Designing a nanobody against the Rieske subunit of cytochrome b-c1

The starting design is a 113-residue nanobody that sits on a largely loop-built surface of the mitochondrial Rieske subunit of cytochrome b-c1.

Target: MTFMWTGKPLFVRHRTEKEITAEQNIALSELRDPQHDKDRVTNPTWVIIIGVCTHLGCVPIANAGDYGGYYCPCHGSHYDASGRMRKGPAPLNLEVPYYEFPDEDTVIVG

Starting nanobody: EVQLVESGGGVVQPGGSLRLSCVASRIPFSRISFAWYRQTPGNQRDWLATIYSDGSTDYADSVKGRFTVSRDNAKNTVYLQMNSLRPEDTALYYCRDSRRSYWGQGTLVTVSS

Numbering runs sequentially along each chain, not by an antibody scheme. Residues belong to the nanobody unless labelled as the target's. All structures and effects on binding here are computed, not measured.

V2 and the CDR1 residues I27, P28 and I32 gather around target Y98, while R31 forms a salt bridge with target E100. In CDR3, R96 pairs with target D33, R100 pairs with target E95, and D97 hydrogen-bonds to target Y98. Framework residues Y37 and W47 meet target P34 and L28, and Y52 in CDR2 lies against target K38. Each design adds mutations to the parent sequence, the best so far.

1. Q: What does D58S/R100F/S101H do, changing CDR2 and CDR3 together?

A: Predicted binding is reduced, and the parent sequence stays. R100 had a salt bridge to target E95 and a hydrogen bond to target Y98, S101 touched target L92, and D58 had no steady partner. Phenylalanine cannot supply those polar bonds, but the design has no reliable pose, so the cause is uncertain.

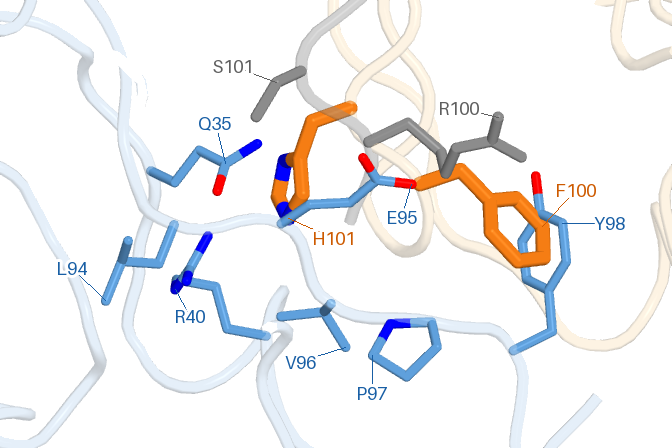
R100F and S101H overlaid on the parent's pose near target E95 and Y98, with old side chains gray, new ones orange and target residues blue. Throughout, dashed lines are the polar contacts of just the one model drawn; some don't hold up in repeat predictions, and the text doesn't count them.

2. Q: How does R100Y/S101E fare in CDR3?

A: It is a poorer predicted binder and is set aside. No dependable pose emerges. Removing the positive charge that paired with target E95 while adding a negative one next door plausibly suits this acidic spot badly.

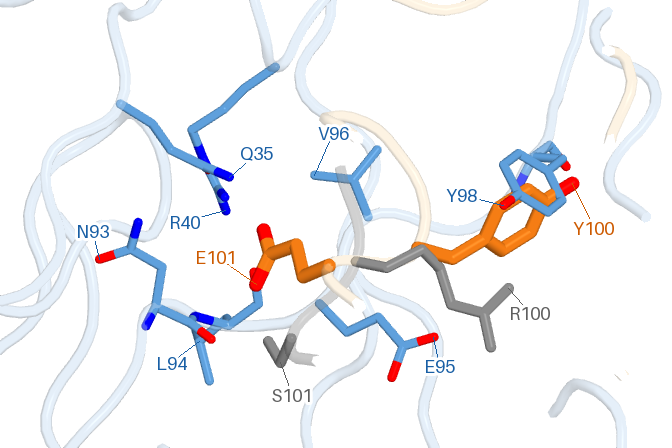
R100Y and S101E overlaid on the parent's pose near target E95 and Y98.

3. Q: What follows from I27V/R99F/S101N, in CDR1 and CDR3?

A: Predicted binding is improved, and this becomes the parent sequence. V27 still touches target Y98. F99 gives up the arginine's hydrogen bond to target T42, keeps the backbone bond to target V96, and lays its ring against target D39, V96 and Y98. N101 trades contact with target L92 for a hydrogen bond to the backbone of target N93. Either the packing or the new bond could contribute.

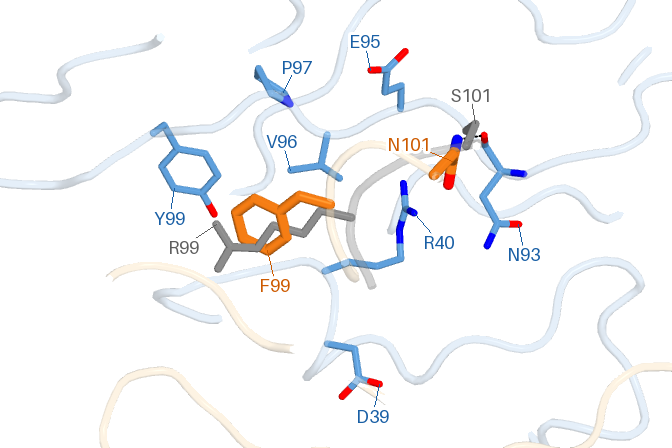
R99F and S101N near target D39, N93 and V96.

4. Q: What about I32F/S98R/F99L, again in CDR1 and CDR3?

A: Predicted binding is weaker, so none is kept. R98 engages target Q35, which serine only grazed, and F32 still meets target Y98. L99 touches target R40 and V96 but lacks the ring's contact with target Y98. V27 and D97 lose that tyrosine too, and a new hydrogen bond to it from R31 apparently does not compensate.

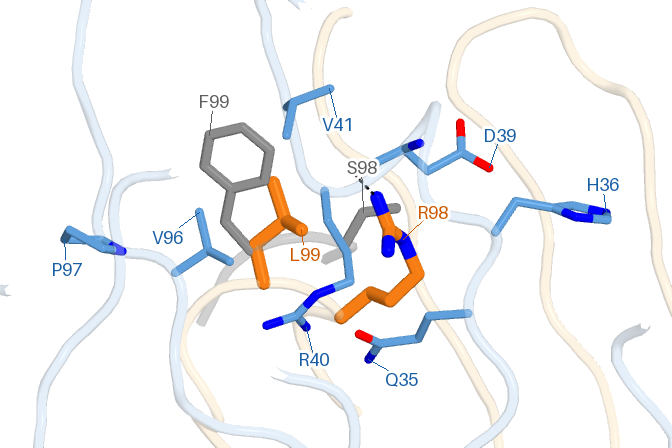
S98R and F99L near target Q35, R40 and V96.

5. Q: Suppose two positions revert and CDR2 changes, in V27I/T57A/F99R?

A: Predicted binding is essentially unchanged, and the parent sequence stands. I27 touches target Y98 as valine did, and position 57 has no steady contact either way. R99 replaces some ring packing with a hydrogen bond to the backbone of target D39, while N101 gains one to target E95. This hints that N101 mattered in design 3, though T57A clouds the comparison.

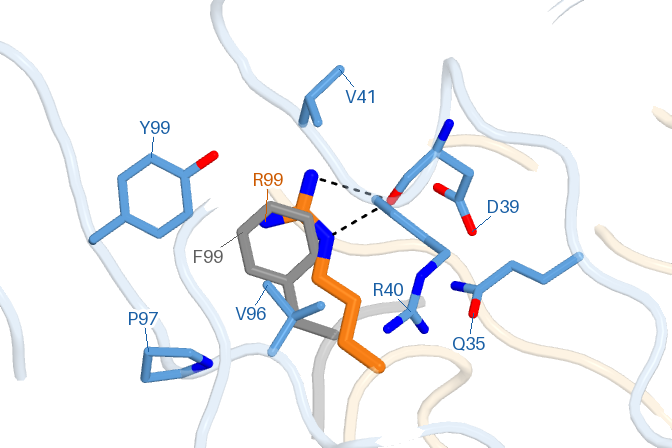
F99R near target D39 and V96.

6. Q: What happens with I32F/R100N, in CDR1 and CDR3?

A: Predicted binding is greatly reduced, and the pair is dropped. I32 lay against target Y98 and R100 paired with target E95; now the nanobody has no convincing placement. Added bulk and lost charge are both possible causes.

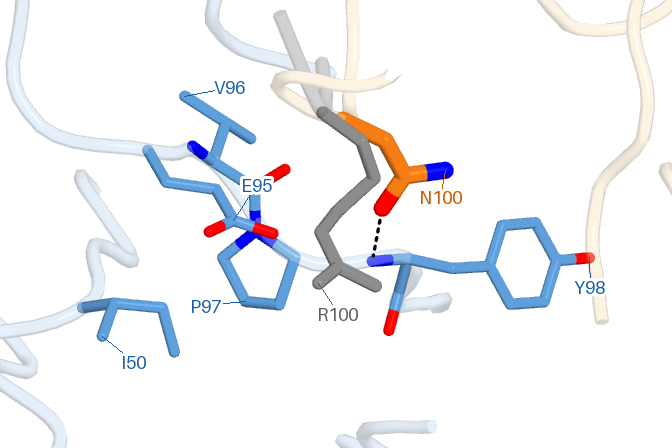
R100N near target E95 and Y98.

7. Q: Where does V27I/P28T/R100P lead, in the same loops?

A: It is predicted to diminish binding and is not kept. P100 rests on target P97 and Y98 without the salt bridge, and the pose shifts. Positions 27, 28, 32 and 97 all let go of target Y98. New contacts, including N101 with target R40 and V96, seem unable to replace that cluster.

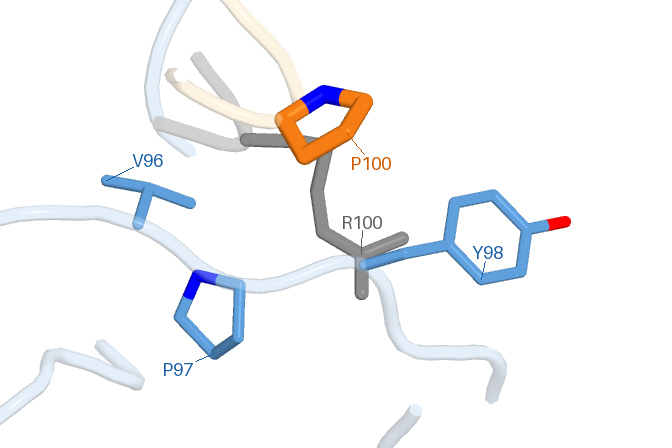
R100P near target P97 and Y98, with the old binder overlaid on the new pose.

8. Q: And T50S/R100G, which shrinks side chains in CDR2 and CDR3?

A: Predicted binding is stronger, and both mutations enter the parent sequence. S50 hydrogen-bonds to target D39, where threonine had no steady contact. G100 only brushes target E95, V96 and Y98, so the salt bridge is dispensable here. F99 now also reaches target V41, perhaps because glycine lets the loop settle, though the mutations' shares cannot be separated.

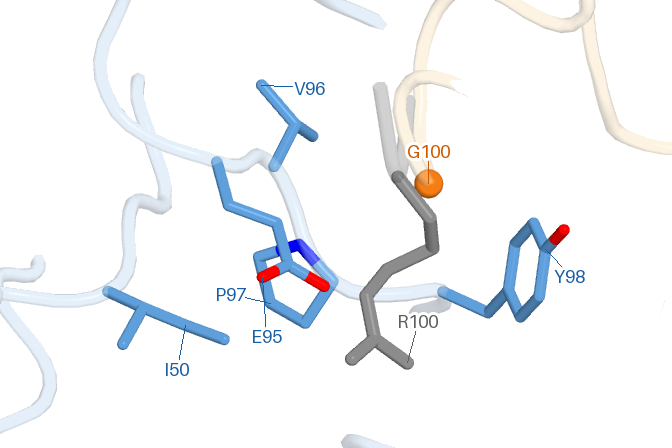
R100G near target E95, V96 and Y98.

9. Q: What comes of S33A/Y52W/F99G, with a mutation in each CDR?

A: This is a much poorer predicted binder and is discarded. S33 only skimmed target K38 and D39, Y52 lay against them, and F99 nestled among target R40, V41, T42, V96, Y98 and Y99. No reliable pose remains. Emptying that site is a likely cost, although the larger tryptophan may also fit badly.

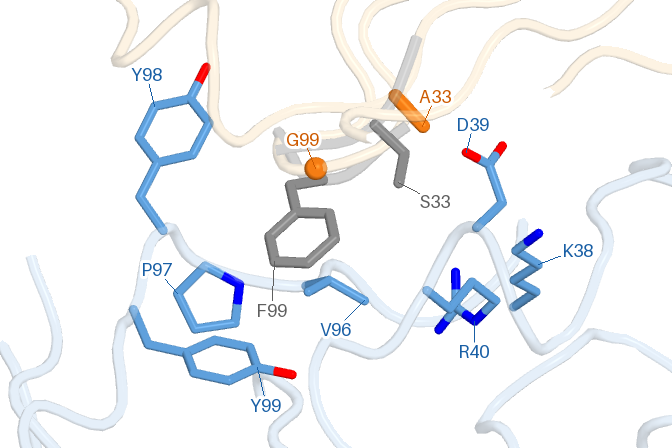
S33A and F99G near target K38, D39 and V96.

10. Q: How do the nonpolar residues of R31L/G100F behave in CDR1 and CDR3?

A: Predicted binding falls sharply, leaving the parent sequence in place. Leucine cannot reproduce R31's salt bridge to target E100 or its hydrogen bond to the backbone of target Y99. Phenylalanine adds bulk where glycine made only slight contact. Without a trustworthy pose, either remains a suspect.

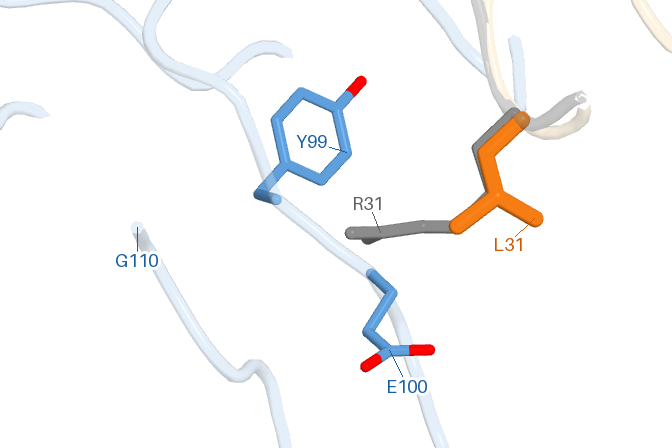
R31L overlaid on the parent's pose near target Y99, E100 and G110.

11. Q: What is the effect of R96I/F99W within CDR3?

A: Predicted binding is far weaker, and neither is retained. W99 preserves most of the phenylalanine's packing and hydrogen-bonds to the backbone of target D39. I96, however, makes no steady contact, losing the salt bridge to target D33 and the bond to the backbone of target P34. That loss is the likelier explanation.

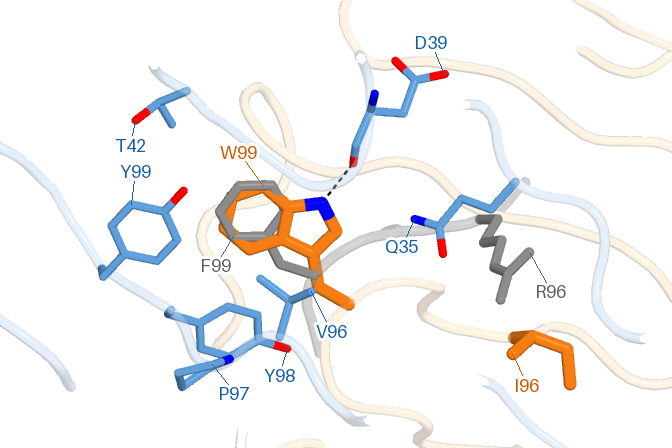
R96I and F99W near target Q35, D39 and V96.

12. Q: What does P28I/R31K do to CDR1?

A: It is predicted to diminish binding, so the parent sequence holds. K31 keeps the salt bridge to target E100 but not the bond to the backbone of target Y99, and I28 loses proline's contact with target Y98. Q44, G100 and Y102 gain contacts, yet proline's shape or arginine's extra hydrogen bonding appears to be worth more.

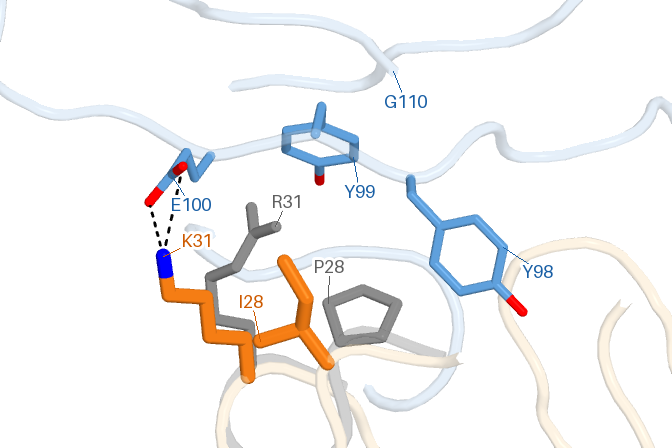
P28I and R31K near target Y98, Y99 and E100.

13. Q: How does V27F/S50P turn out, in CDR1 and CDR2?

A: Predicted binding is strongly reduced, and the design is dropped. Its placement is too uncertain to read. Proline lacks the hydroxyl that S50 offered target D39 and may distort the strand, while phenylalanine may crowd valine's spot beside target Y98.

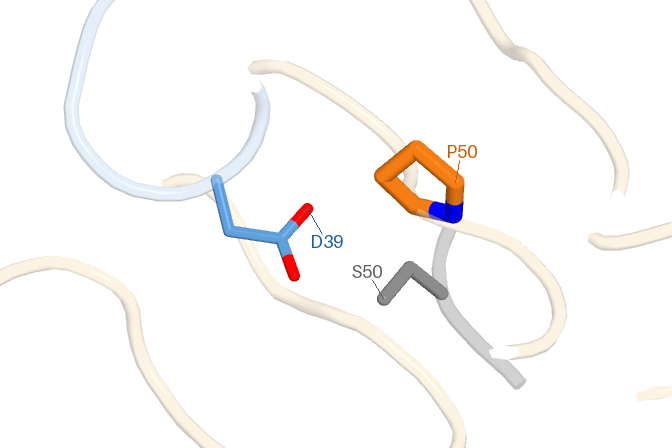
S50P near target D39.

14. Q: What if an arginine moves from CDR3 to CDR1, in A35R/R96T?

A: The result is a far poorer predicted binder, with no settled pose, and is not kept. Threonine cannot replace R96's salt bridge to target D33, echoing design 11. A35 only grazed target D39, and an arginine there may lack room despite its complementary charge.

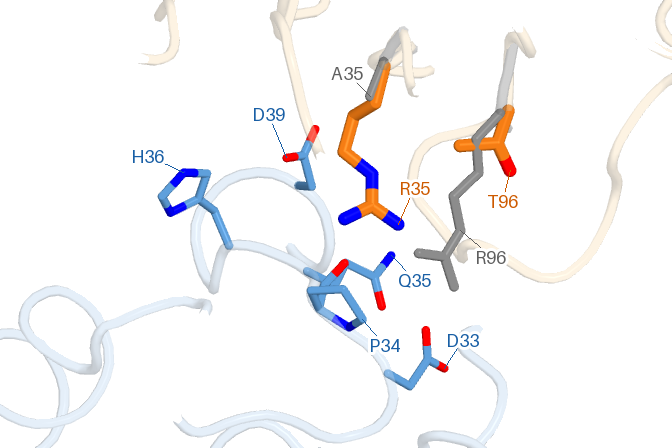
A35R and R96T overlaid on the parent's pose near target D33, P34 and D39.

15. Q: What do we get from I32T/T57A, in CDR1 and CDR2?

A: It is predicted to boost binding and becomes the parent sequence. T32 touches target Y98 as isoleucine did, and position 57 still has no steady partner. R31 gains a hydrogen bond to the backbone of target G110, and framework Q44 gains one to the backbone of target L31. The mutated residues' own contacts do not explain the improvement; a subtle reseating might.

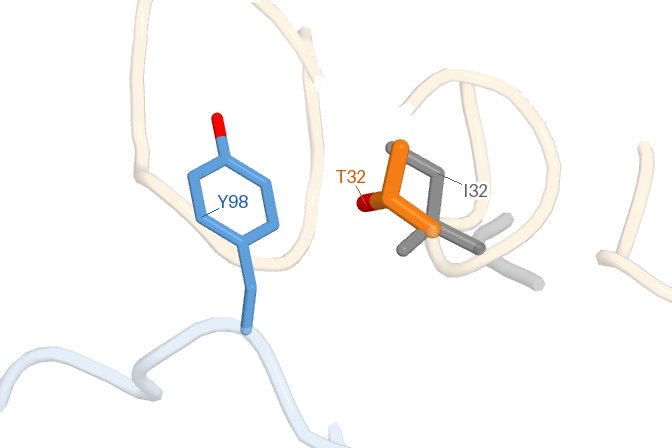
I32T beside target Y98.

16. Q: What happens when S50T/F99R restores starting residues in CDR2 and CDR3?

A: Predicted binding is much weaker, and the parent sequence stays. T50 loses the bond to target D39, and R99 retains only target V96 from the ring's surroundings. The pose shifts: Y37, W47 and Y52 gain contacts, but R31 loosens from target E100 and G110, and T32 leaves target Y98. Design 5 tolerated T50 and R99 alongside R100, so their cost seems to depend on context.

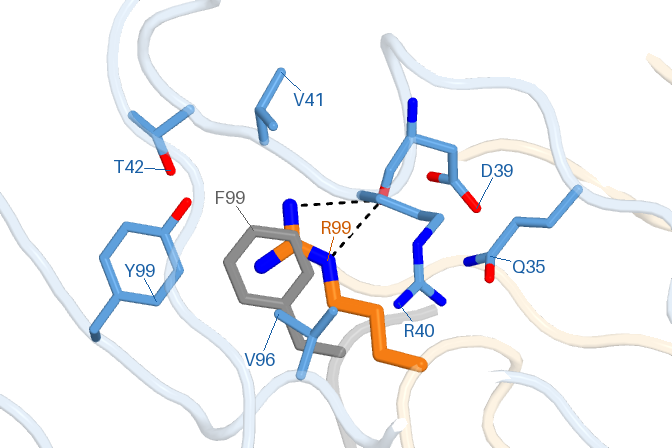
F99R near target D39, R40 and V96.

Design 15 is the best overall, carrying I27V/I32T/T50S/T57A/R99F/R100G/S101N. Its predicted binding is far stronger than the starting design's, with moderate confidence in the interface.

Final nanobody: EVQLVESGGGVVQPGGSLRLSCVASRVPFSRTSFAWYRQTPGNQRDWLASIYSDGSADYADSVKGRFTVSRDNAKNTVYLQMNSLRPEDTALYYCRDSFGNYWGQGTLVTVSS

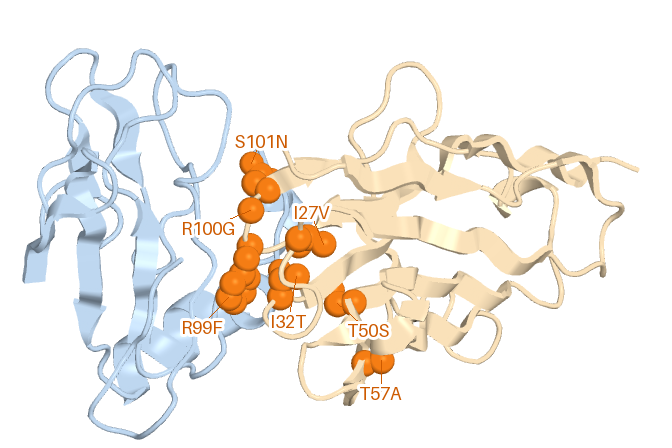
The final complex, with the target pale blue, the nanobody pale orange and side chains that differ from the start as orange spheres.

What does this target want? Since mutations came in groups, individual preferences are inferences. The predictions favor surrounding target Y98 with compact side chains, V27, P28 and T32, plus a hydrogen bond from D97. They favor arginines at 31 and 96 for target E100 and D33, and a small hydroxyl at 50 for target D39. Position 99 suits an aromatic ring between target R40 to T42 and target V96 to Y99, with glycine beside it at 100. Y37, Q44, W47, Y52 and D58 support the interface along target L28 to D39, while N101 is retained without a steady final contact.

The predictions disfavor removing either arginine, emptying position 99, placing proline at 50, or putting aromatic bulk at 27, 32 or 100. New contacts elsewhere do not appear to repay a loosened hold on target Y98.